Nanobody substitutions against a bacterial acyl-CoA-binding protein

A phenylalanine on one helix of this bacterial acyl-CoA-binding protein stands out in the target site, with side chains from all three CDR loops and the framework of the starting nanobody gathered around it. Every structure and outcome here comes from computational prediction, and none has been measured.

Target sequence: MSDLQARFEEAVAQSKTLPERPDNFTLLRIYALFKQGTEGDVSGTRPGMTDFVGRAKFDAWEMLKGKSKEEAQEAYVALVDELKG

Starting nanobody: QVQLVESGGGLVQAGGSLRLSCAASGFTDYVFASGWYRQAPGKQRELVAAILSDGSTNYGDSVKGRFTISRGNAKNTVYLQMNSLSVEDTAVYYCARILLGIGEDGGLATPDYWGQGTQVTVSS

Co-folded model of the target and the binder:
């Protein structure tokens, strides 16, 4: 297990016990970095207008298109570290 | 505890107007989306209108231009102004709130909350 992979897995666990709830923008960014770091670039079609949660998830993930899994994992770790305070 | 209570439903003649209210109590200050859905007998529940936390709105095609969703000054109440009502608008109207959170897998959880519904009946 790489050092980055270990840090990423630890950050994922810590995201579930943050001292304060992040705002909605930050929650979507956490989600997007998680998806980019685990699955890479966004796939599929943008959900329809009535699925506004799905659209927000897709759009947030799509903004990270082209970022490597490793870059996304580093950004995820940094974001969670910042939110821990 | 989040609780949603609809009010303002009732019987109205075609061409008339109604204003529905959805009052929320509890911990909903981080709401992602507030919406109104409706279900007519024998039909599936369908989106009527939604207002997202960024202020953007979405409407079902059949209600565009006639219905308006808005938030009250206190932000705990969401309204649906329904104008130019027709018999096809007869349904039980439900309000909903959708939140965002961290999922158990580290992804995104999207819990939703629903009111009990209020009947709107449009007579010709």
């Amino acid at each position: 297990m790489s050092d980055l992979q270990a840090r990423f897995e630890e950050a994922v666990a810590q995201s579930k016990t943050l001292p304060e709830r992040p705002d909605n923008f930050t929650l979507l960014r956490i989600y997007a970095l998680f998806k980019q770091g685990t699955e890479g670039d966004v796939s599929g079609t943008r959900p329809g207008m009535t699925d506004f949660v799905g659209r927000a998830k897709f759009d947030a993930w799509e903004m990270l298109k082209g970022k490597s899994k490793e870059e996304a994992q580093e950004a995820y770790v940094a974001l969670v570290d910042e939110l821990k305070g | 505890q989040v609780q949603l209570v609809e009010s303002g439903g009732g019987l109205v003649q075609a061409g008339g107007s109604l204003r529905l209210s959805c009052a929320a109590s509890g911990f909903t200050d981080y709401v992602f989306a507030s919406g109104w859905y409706r279900q007519a007998p024998g039909k599936q529940r369908e989106l009527v209108a939604a207002i997202l936390s960024d202020g953007s709105t979405n409407y079902g095609d059949s209600v565009k231009g006639r219905f308006t969703i808005s938030r009250g000054n206190a932000k705990n109440t969401v309204y649906l102004q329904m104008n130019s009502l027709s018999v096809e608008d007869t349904a039980v109207y439900y309000c909903a709130r959708i939140l965002l959170g961290i999922g158990e897998d580290g992804g995104l959880a999207t819990p939703d909350y629903w009111g009990q519904g209020t009947q709107v009946t449009v007579s010709s």

Residues are numbered sequentially along each chain, not by an antibody scheme. The phenylalanine is target Phe52. Each trial alters the incumbent, meaning the best design so far.

Trial 1 puts asparagine in place of Tyr59 in CDR2 and tyrosine in place of Leu100 in CDR3. Computed binding goes down sharply. Binder Tyr59 has no consistent contact, whereas Leu100 rests against target Asn24 and Leu28 and hydrogen-bonds through its backbone to target Arg21. The variant cannot be placed reliably on the target. A tyrosine ring may be too bulky for the leucine's space, but the two substitutions are not separated.

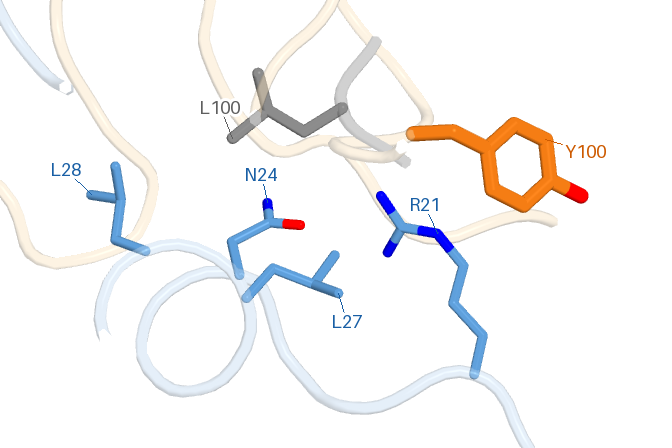
Tyrosine in place of binder Leu100, with the old side chain gray, the new one orange, and target Arg21, Asn24, Leu27 and Leu28 blue. Each close-up shows one of several predicted models, with close polar atoms joined by dashes; the text follows the consensus of the predictions, so the two can differ.

Trial 2 tries methionine in place of Gly107 in CDR3, and computed binding is essentially unchanged. The glycine only grazes target Tyr31 and Phe34, while methionine lies against both rings. Binder Ile98 loses its contact with target Val53, however, which may offset the gain. The starting design remains the incumbent.

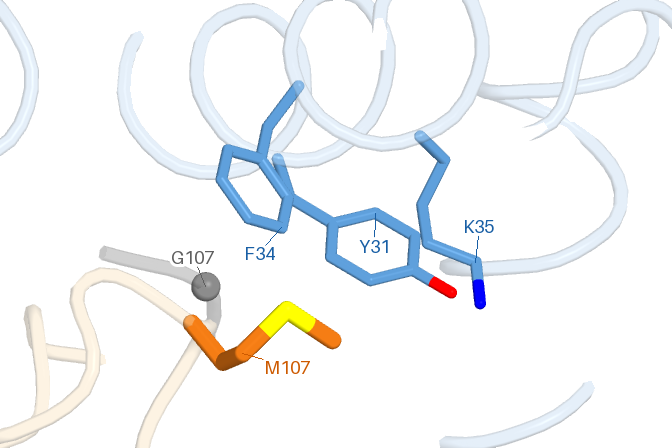
Methionine in place of binder Gly107, beside target Tyr31, Phe34 and Lys35.

In trial 3, asparagine in place of Tyr30 in CDR1 makes the modelled interaction stronger. The tyrosine leans on target Arg21 and forms a backbone hydrogen bond with it, while asparagine only brushes target Arg21, Asp23 and Asn24. A small polar residue may suit this polar patch, but the contacts themselves do not explain the gain. Asn30 is carried forward.

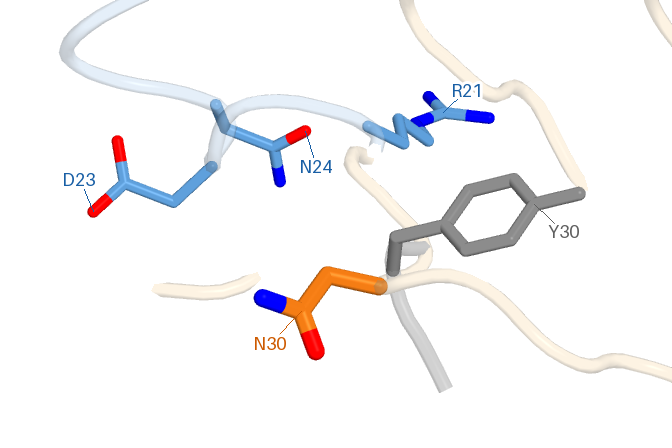
Asparagine in place of binder Tyr30, near target Arg21, Asp23 and Asn24.

Trial 4, with glutamine in place of Asp29 in CDR1, is strongly disfavored by the calculation. In the incumbent, the aspartate sits against target Arg21 and forms a salt bridge with it. Glutamine is longer and neutral, and the variant has no dependable docking arrangement. Since nothing else changes, the lost charge pair is a likely cause.

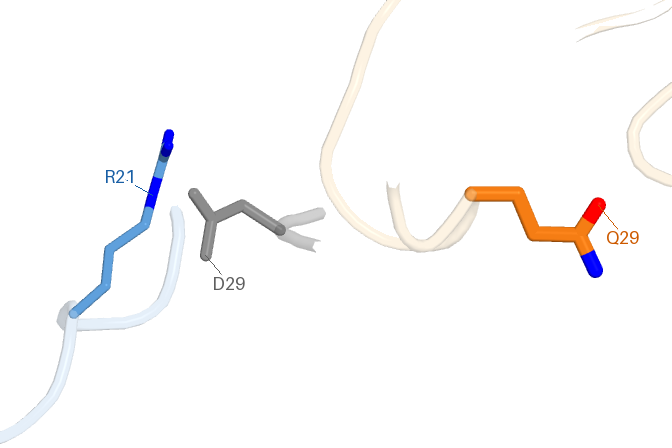
Glutamine in place of binder Asp29, overlaid on the earlier design's pose beside target Arg21.

Trial 5 places valine in place of Ile98 in CDR3, and the modelled interaction gets weaker. Isoleucine reaches both target Phe52 and Val53, while valine, one carbon shorter, just grazes Val53. Binder Phe32 and Asn58 gain contact with target Phe52 as binder Ala33 loses it. Binder Leu100 also gives up its hydrogen bond to target Arg21 and its contact with target Leu27, so the missing carbon appears to affect how the loop sits.

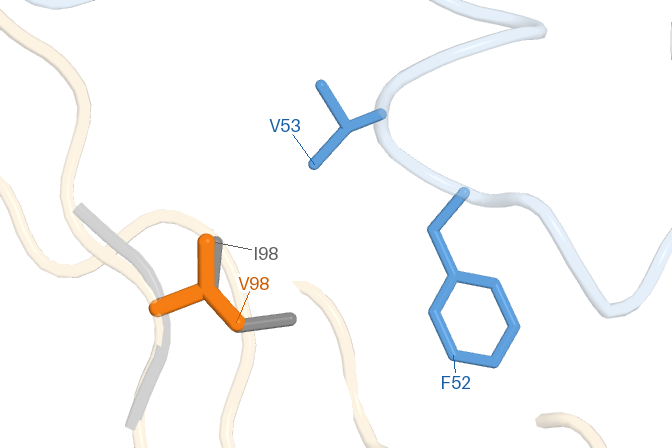
Valine in place of binder Ile98, with target Phe52 and Val53.

Trial 6 uses isoleucine in place of both Leu52 in CDR2 and Leu100 in CDR3. The variant is expected to be a much weaker binder. Binder Ile52 still meets target Phe52, and Ile100 keeps the hydrogen bond to target Arg21 and the contacts with Asn24 and Leu27, losing only target Leu28. That is little visible change for so large a drop. Branching nearer the backbone may fit poorly at either position.

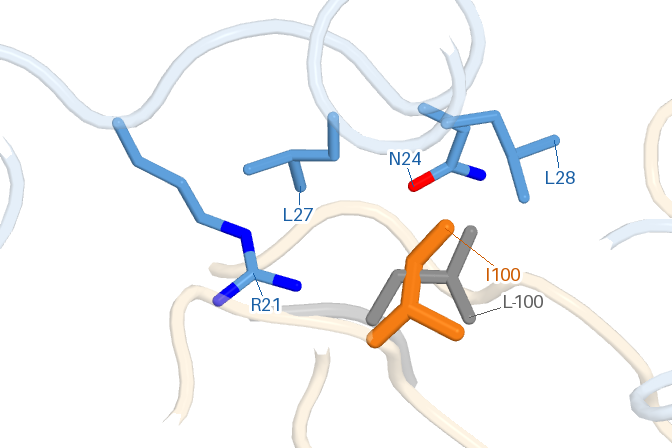
Isoleucine in place of binder Leu100, among target Arg21, Asn24, Leu27 and Leu28.

Trial 7 combines glutamate in place of Asp29 in CDR1 with aspartate in place of Leu99 and glutamate in place of Gly103 in CDR3. Computed binding falls steeply. Glu29 keeps the negative charge but loses the salt bridge to target Arg21, suggesting that length matters too. Asp99 loses the leucine's faint contact with that arginine, and Glu103 only skims target Lys16, as glycine does. A new hydrogen bond from binder Asn30 to target Arg21 does not rescue the combination.

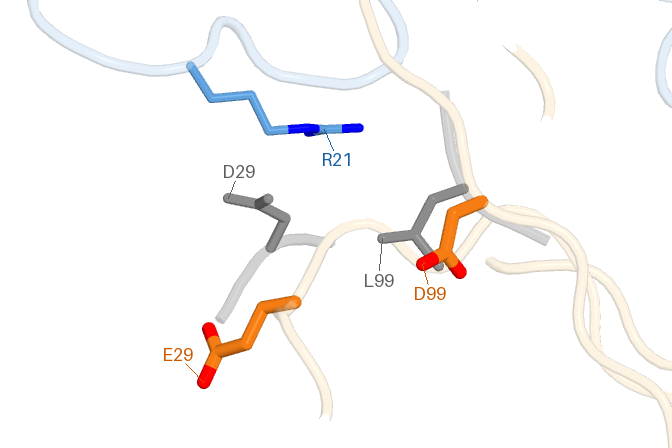
Glutamate in place of binder Asp29 and aspartate in place of Leu99, around target Arg21.

In trial 8, leucine in place of Ile98 and histidine in place of Glu104, both in CDR3, are expected to hurt considerably. Leucine touches target Phe52 and Val53 only lightly, where isoleucine fits closely. His104 preserves the backbone hydrogen bond to target Lys16 but removes a negative charge beside that lysine. Either the looser fit or the lost attraction could contribute.

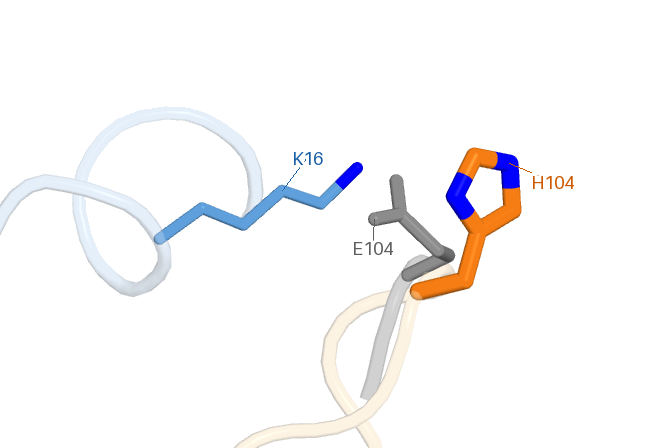
Histidine in place of binder Glu104, next to target Lys16.

Trial 9 brings phenylalanine in place of Ala33 in CDR1 and aspartate in place of Leu52 in CDR2. The modelled interaction becomes much weaker. The new ring contacts target Phe52, as the alanine does, but binder Asp52 and Ile98 both lose touch with it. A carboxylate is probably a poor replacement for leucine against this nonpolar surface, and the larger residue at position 33 may displace its neighbours.

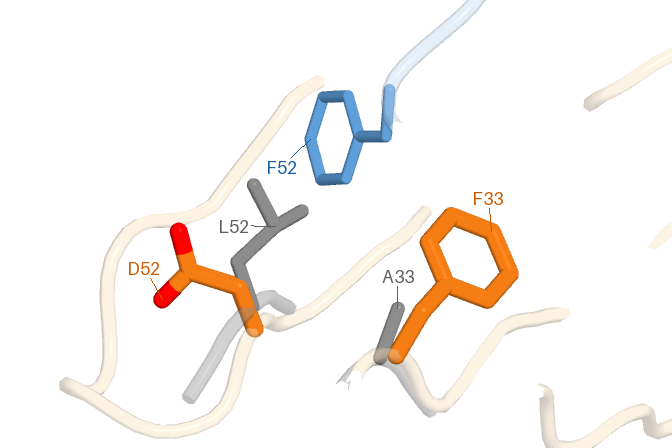
Phenylalanine in place of binder Ala33 and aspartate in place of Leu52, with target Phe52.

With proline in place of Leu99 in CDR3, trial 10 sends computed binding far down. The leucine has only marginal contact with target Arg21, and proline has no consistent contact. Elsewhere, binder Ala33 and Ile98 part from target Phe52, though binder Phe32 and Asn58 now meet it, and binder Leu100 parts from target Leu27. Proline restricts the backbone and lacks an amide hydrogen, so it plausibly distorts the loop between two contact residues.

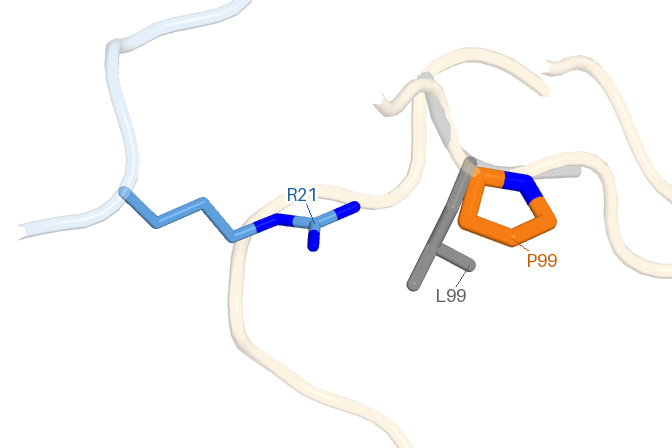
Proline in place of binder Leu99, near target Arg21.

Trial 11 has glutamate in place of Asp29, valine in place of Ile98 and tyrosine in place of Leu100. The calculation heavily disfavors it. These substitutions alter the salt-bridge partner of target Arg21, a contact with target Phe52 and Val53, and the leucine lying against target Asn24, Leu27 and Leu28. No trustworthy complex emerges, so new contacts cannot be read. Only the valine has been tried alone, and it is unfavorable there too.

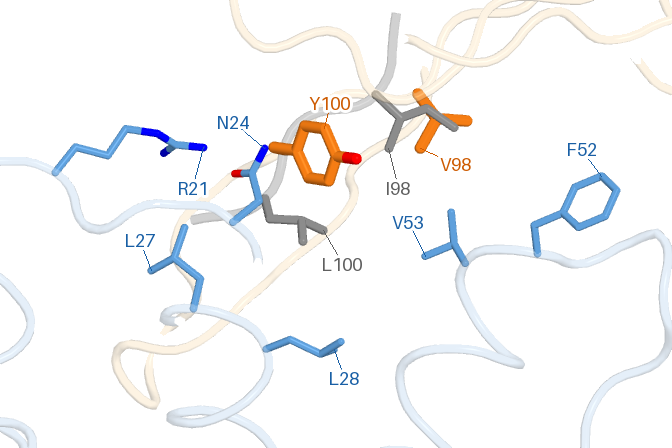
Tyrosine in place of binder Leu100 and valine in place of Ile98, with target Arg21, Asn24, Leu27, Leu28, Phe52 and Val53.

Trial 12 puts alanine in place of Gly103 and valine in place of Thr110, both in CDR3. Computed binding goes up. Valine exchanges the threonine hydroxyl for a methyl group, which may better suit its contact with target Val53. Alanine, like glycine, hardly reaches target Lys16 but could stiffen the loop. Binder Asn30 gains a backbone hydrogen bond to target Arg21 and binder Asn58 bonds to the backbone of target Met49, while binder Ile102 leaves target Lys16. Neither substitution can be credited alone, and both join the incumbent.

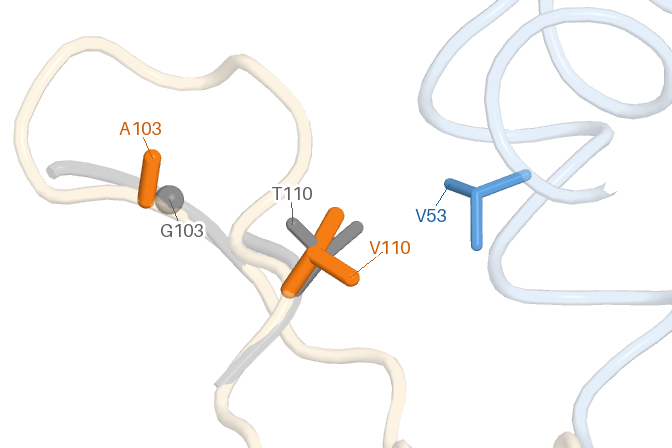
Valine in place of binder Thr110 and alanine in place of Gly103, shown with target Val53.

Trial 13 introduces phenylalanine in place of Ser53 and valine in place of Asn58 in CDR2, plus tyrosine in place of Asp112 in CDR3. The result is expected to be a stronger binder. Where serine scarcely meets target Asn24, the new ring lies against both Asn24 and Phe25. Val58 trades the hydrogen bond to target Met49 for close contact with target Thr50 and Phe52. Tyr112 brushes target Val53 from a previously unengaged position, and binder Glu104 gains a salt bridge to target Lys16. Broader nonpolar contact is a plausible explanation, though each substitution's share is unknown. All three are kept.

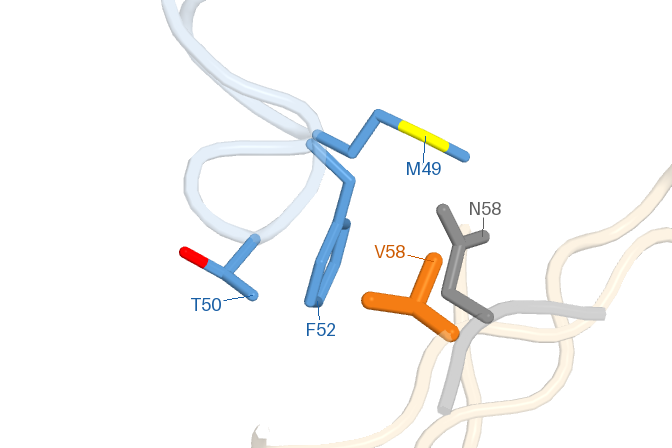
Valine in place of binder Asn58, beside target Met49, Thr50 and Phe52.

In trial 14, threonine in place of Ile98 and valine in place of Ile102 in CDR3 weaken the modelled interaction. The smaller, more polar Thr98 loses contact with target Phe52. Val102 keeps target Ser15 but no longer reaches target Leu27 and Ile30, and the salt bridge from binder Glu104 to target Lys16 disappears. Both side chains seem too short for the surfaces the isoleucines cover.

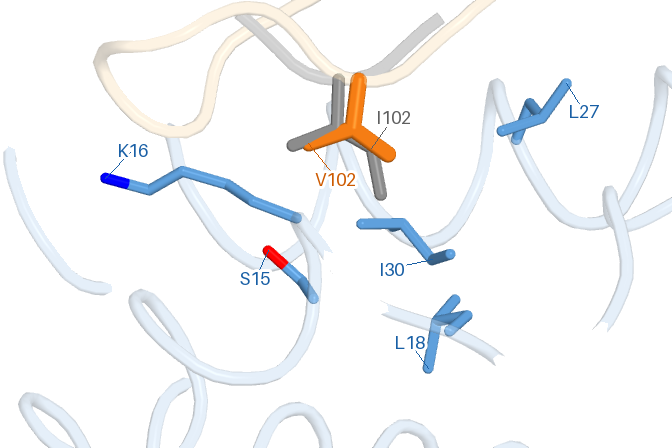
Valine in place of binder Ile102, with target Ser15, Lys16, Leu18, Leu27 and Ile30.

Trial 15 tests valine in place of Ala50 and lysine in place of Leu52 in CDR2, with phenylalanine in place of Leu108 in CDR3. Together they are expected to hurt badly. In the incumbent, Ala50 and Leu52 flank target Phe52, and Leu108 rests on target Tyr31 and Lys57. The variant's position on the target is too uncertain to interpret. Extra bulk at two contact positions, or a charge beside the target's phenylalanine, could be responsible.

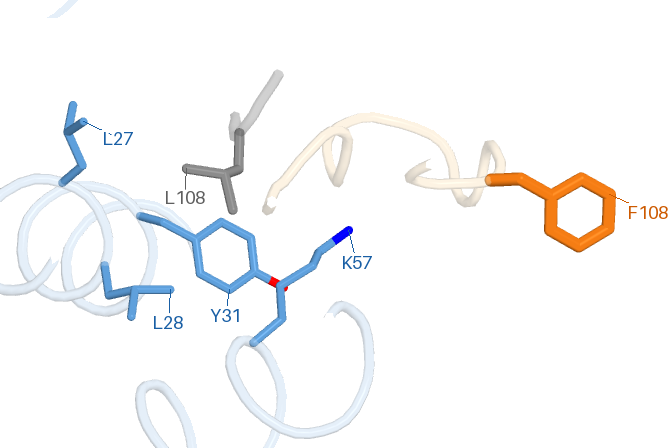
Phenylalanine in place of binder Leu108, overlaid on the earlier design's pose with target Leu27, Leu28, Tyr31 and Lys57.

Trial 16 pairs leucine in place of Phe53 in CDR2 with glutamate in place of Leu100 in CDR3, and computed binding drops a long way. The incumbent's Phe53 contacts target Asn24 and Phe25, and its Leu100 contacts target Asn24, Leu27 and Leu28. The variant yields no reliable complex. Burying a carboxylate against two leucines would probably be costly, although losing the ring may also matter.

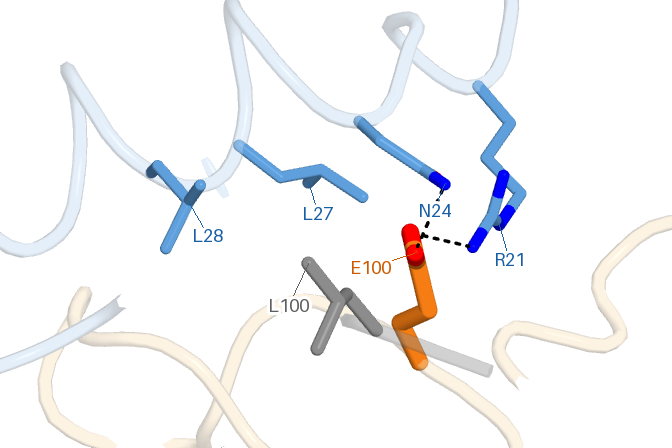
Glutamate in place of binder Leu100, with target Arg21, Asn24, Leu27 and Leu28.

Trial 17 carries valine in place of Phe32 in CDR1, with proline in place of Leu99 and serine in place of Gly101 in CDR3. The modelled interaction is far weaker. Binder Phe32 spans target Asn24, Phe52, Val53 and Ala56, whereas valine only grazes Asn24 and Val53. Pro99 remains at the fringe of target Arg21, and Ser101 loses the glycine's slight contact with target Leu27. The lost ring looks costly, but proline alone causes a large drop in trial 10, so the valine cannot be singled out.

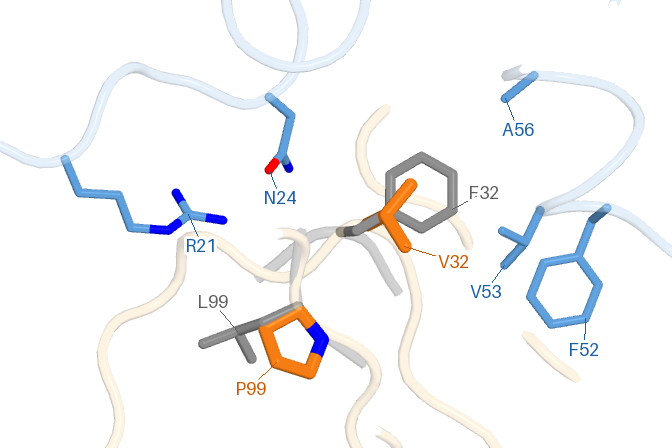
Valine in place of binder Phe32 and proline in place of Leu99, with target Arg21, Asn24, Phe52, Val53 and Ala56.

Trial 18 gives CDR3 threonine in place of Leu100 and glutamate in place of both Ala103 and Gly107. It is disfavored by a wide margin in the calculation. Thr100 keeps the backbone bond to target Arg21 and adds a hydrogen bond to target Asn24, but no longer covers target Leu27 and Leu28. Glu103, like alanine, hardly engages target Lys16. Where glycine skims target Tyr31 and Phe34, Glu107 forms a salt bridge with target Lys35 but also approaches the negative target Glu39. Binder Glu104 loses its salt bridge as well. The new polar bonds apparently fail to repay the lost contacts and possible repulsion.

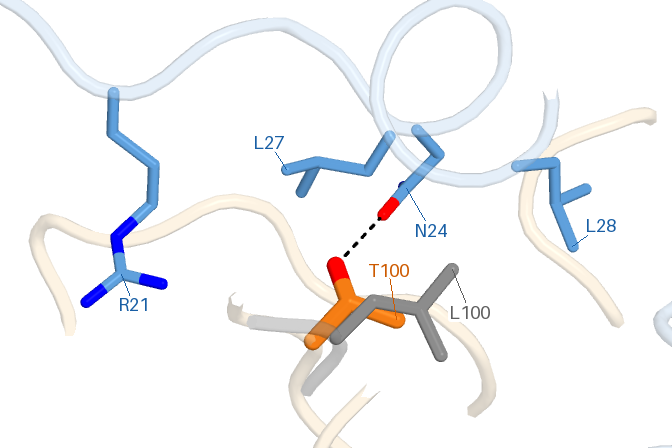
Threonine in place of binder Leu100, beside target Arg21, Asn24, Leu27 and Leu28.

The best design overall is the incumbent from trial 13, which differs from the start by Asn30, Phe53, Val58, Ala103, Val110 and Tyr112. Its interface is modelled with confidence, and it is expected to be a much stronger binder than the starting nanobody.

Final nanobody: QVQLVESGGGLVQAGGSLRLSCAASGFTDNVFASGWYRQAPGKQRELVAAILFDGSTVYGDSVKGRFTISRGNAKNTVYLQMNSLSVEDTAVYYCARILLGIAEDGGLAVPYYWGQGTQVTVSS

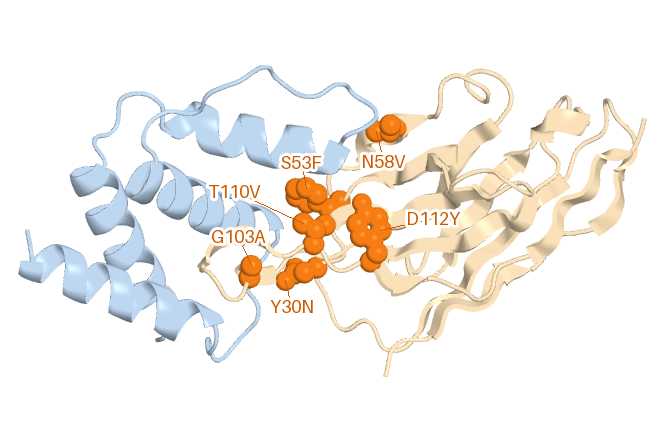
The whole final complex, with the target pale blue, the binder pale orange and the side chains that differ from the start as orange spheres.

The predictions favor a nonpolar enclosure for target Phe52, built here from binder Phe32, Ala33, Leu47, Ala50, Leu52, Val58 and Ile98, with Val110 on neighbouring target Val53. Position 98 has the most direct evidence, since even valine is disfavored there. They also favor full-length aliphatic side chains along CDR3: Leu100 against target Leu27 and Leu28, Ile102 against target Leu27 and Ile30, and Leu108 against target Tyr31. An aromatic residue at binder position 53 extends the interface to target Phe25. Support for these last four positions comes only from combined substitutions.

Among polar contacts, the predictions favor aspartate at binder position 29 opposite target Arg21, asparagine over tyrosine at position 30 and, less certainly, glutamate at position 104 opposite target Lys16. They argue against proline at position 99, charged residues at positions 52 and 100, and shortening or reshaping the aliphatic side chains that already fit. An added contact or salt bridge, as position 107 shows, does not guarantee that computed binding goes up.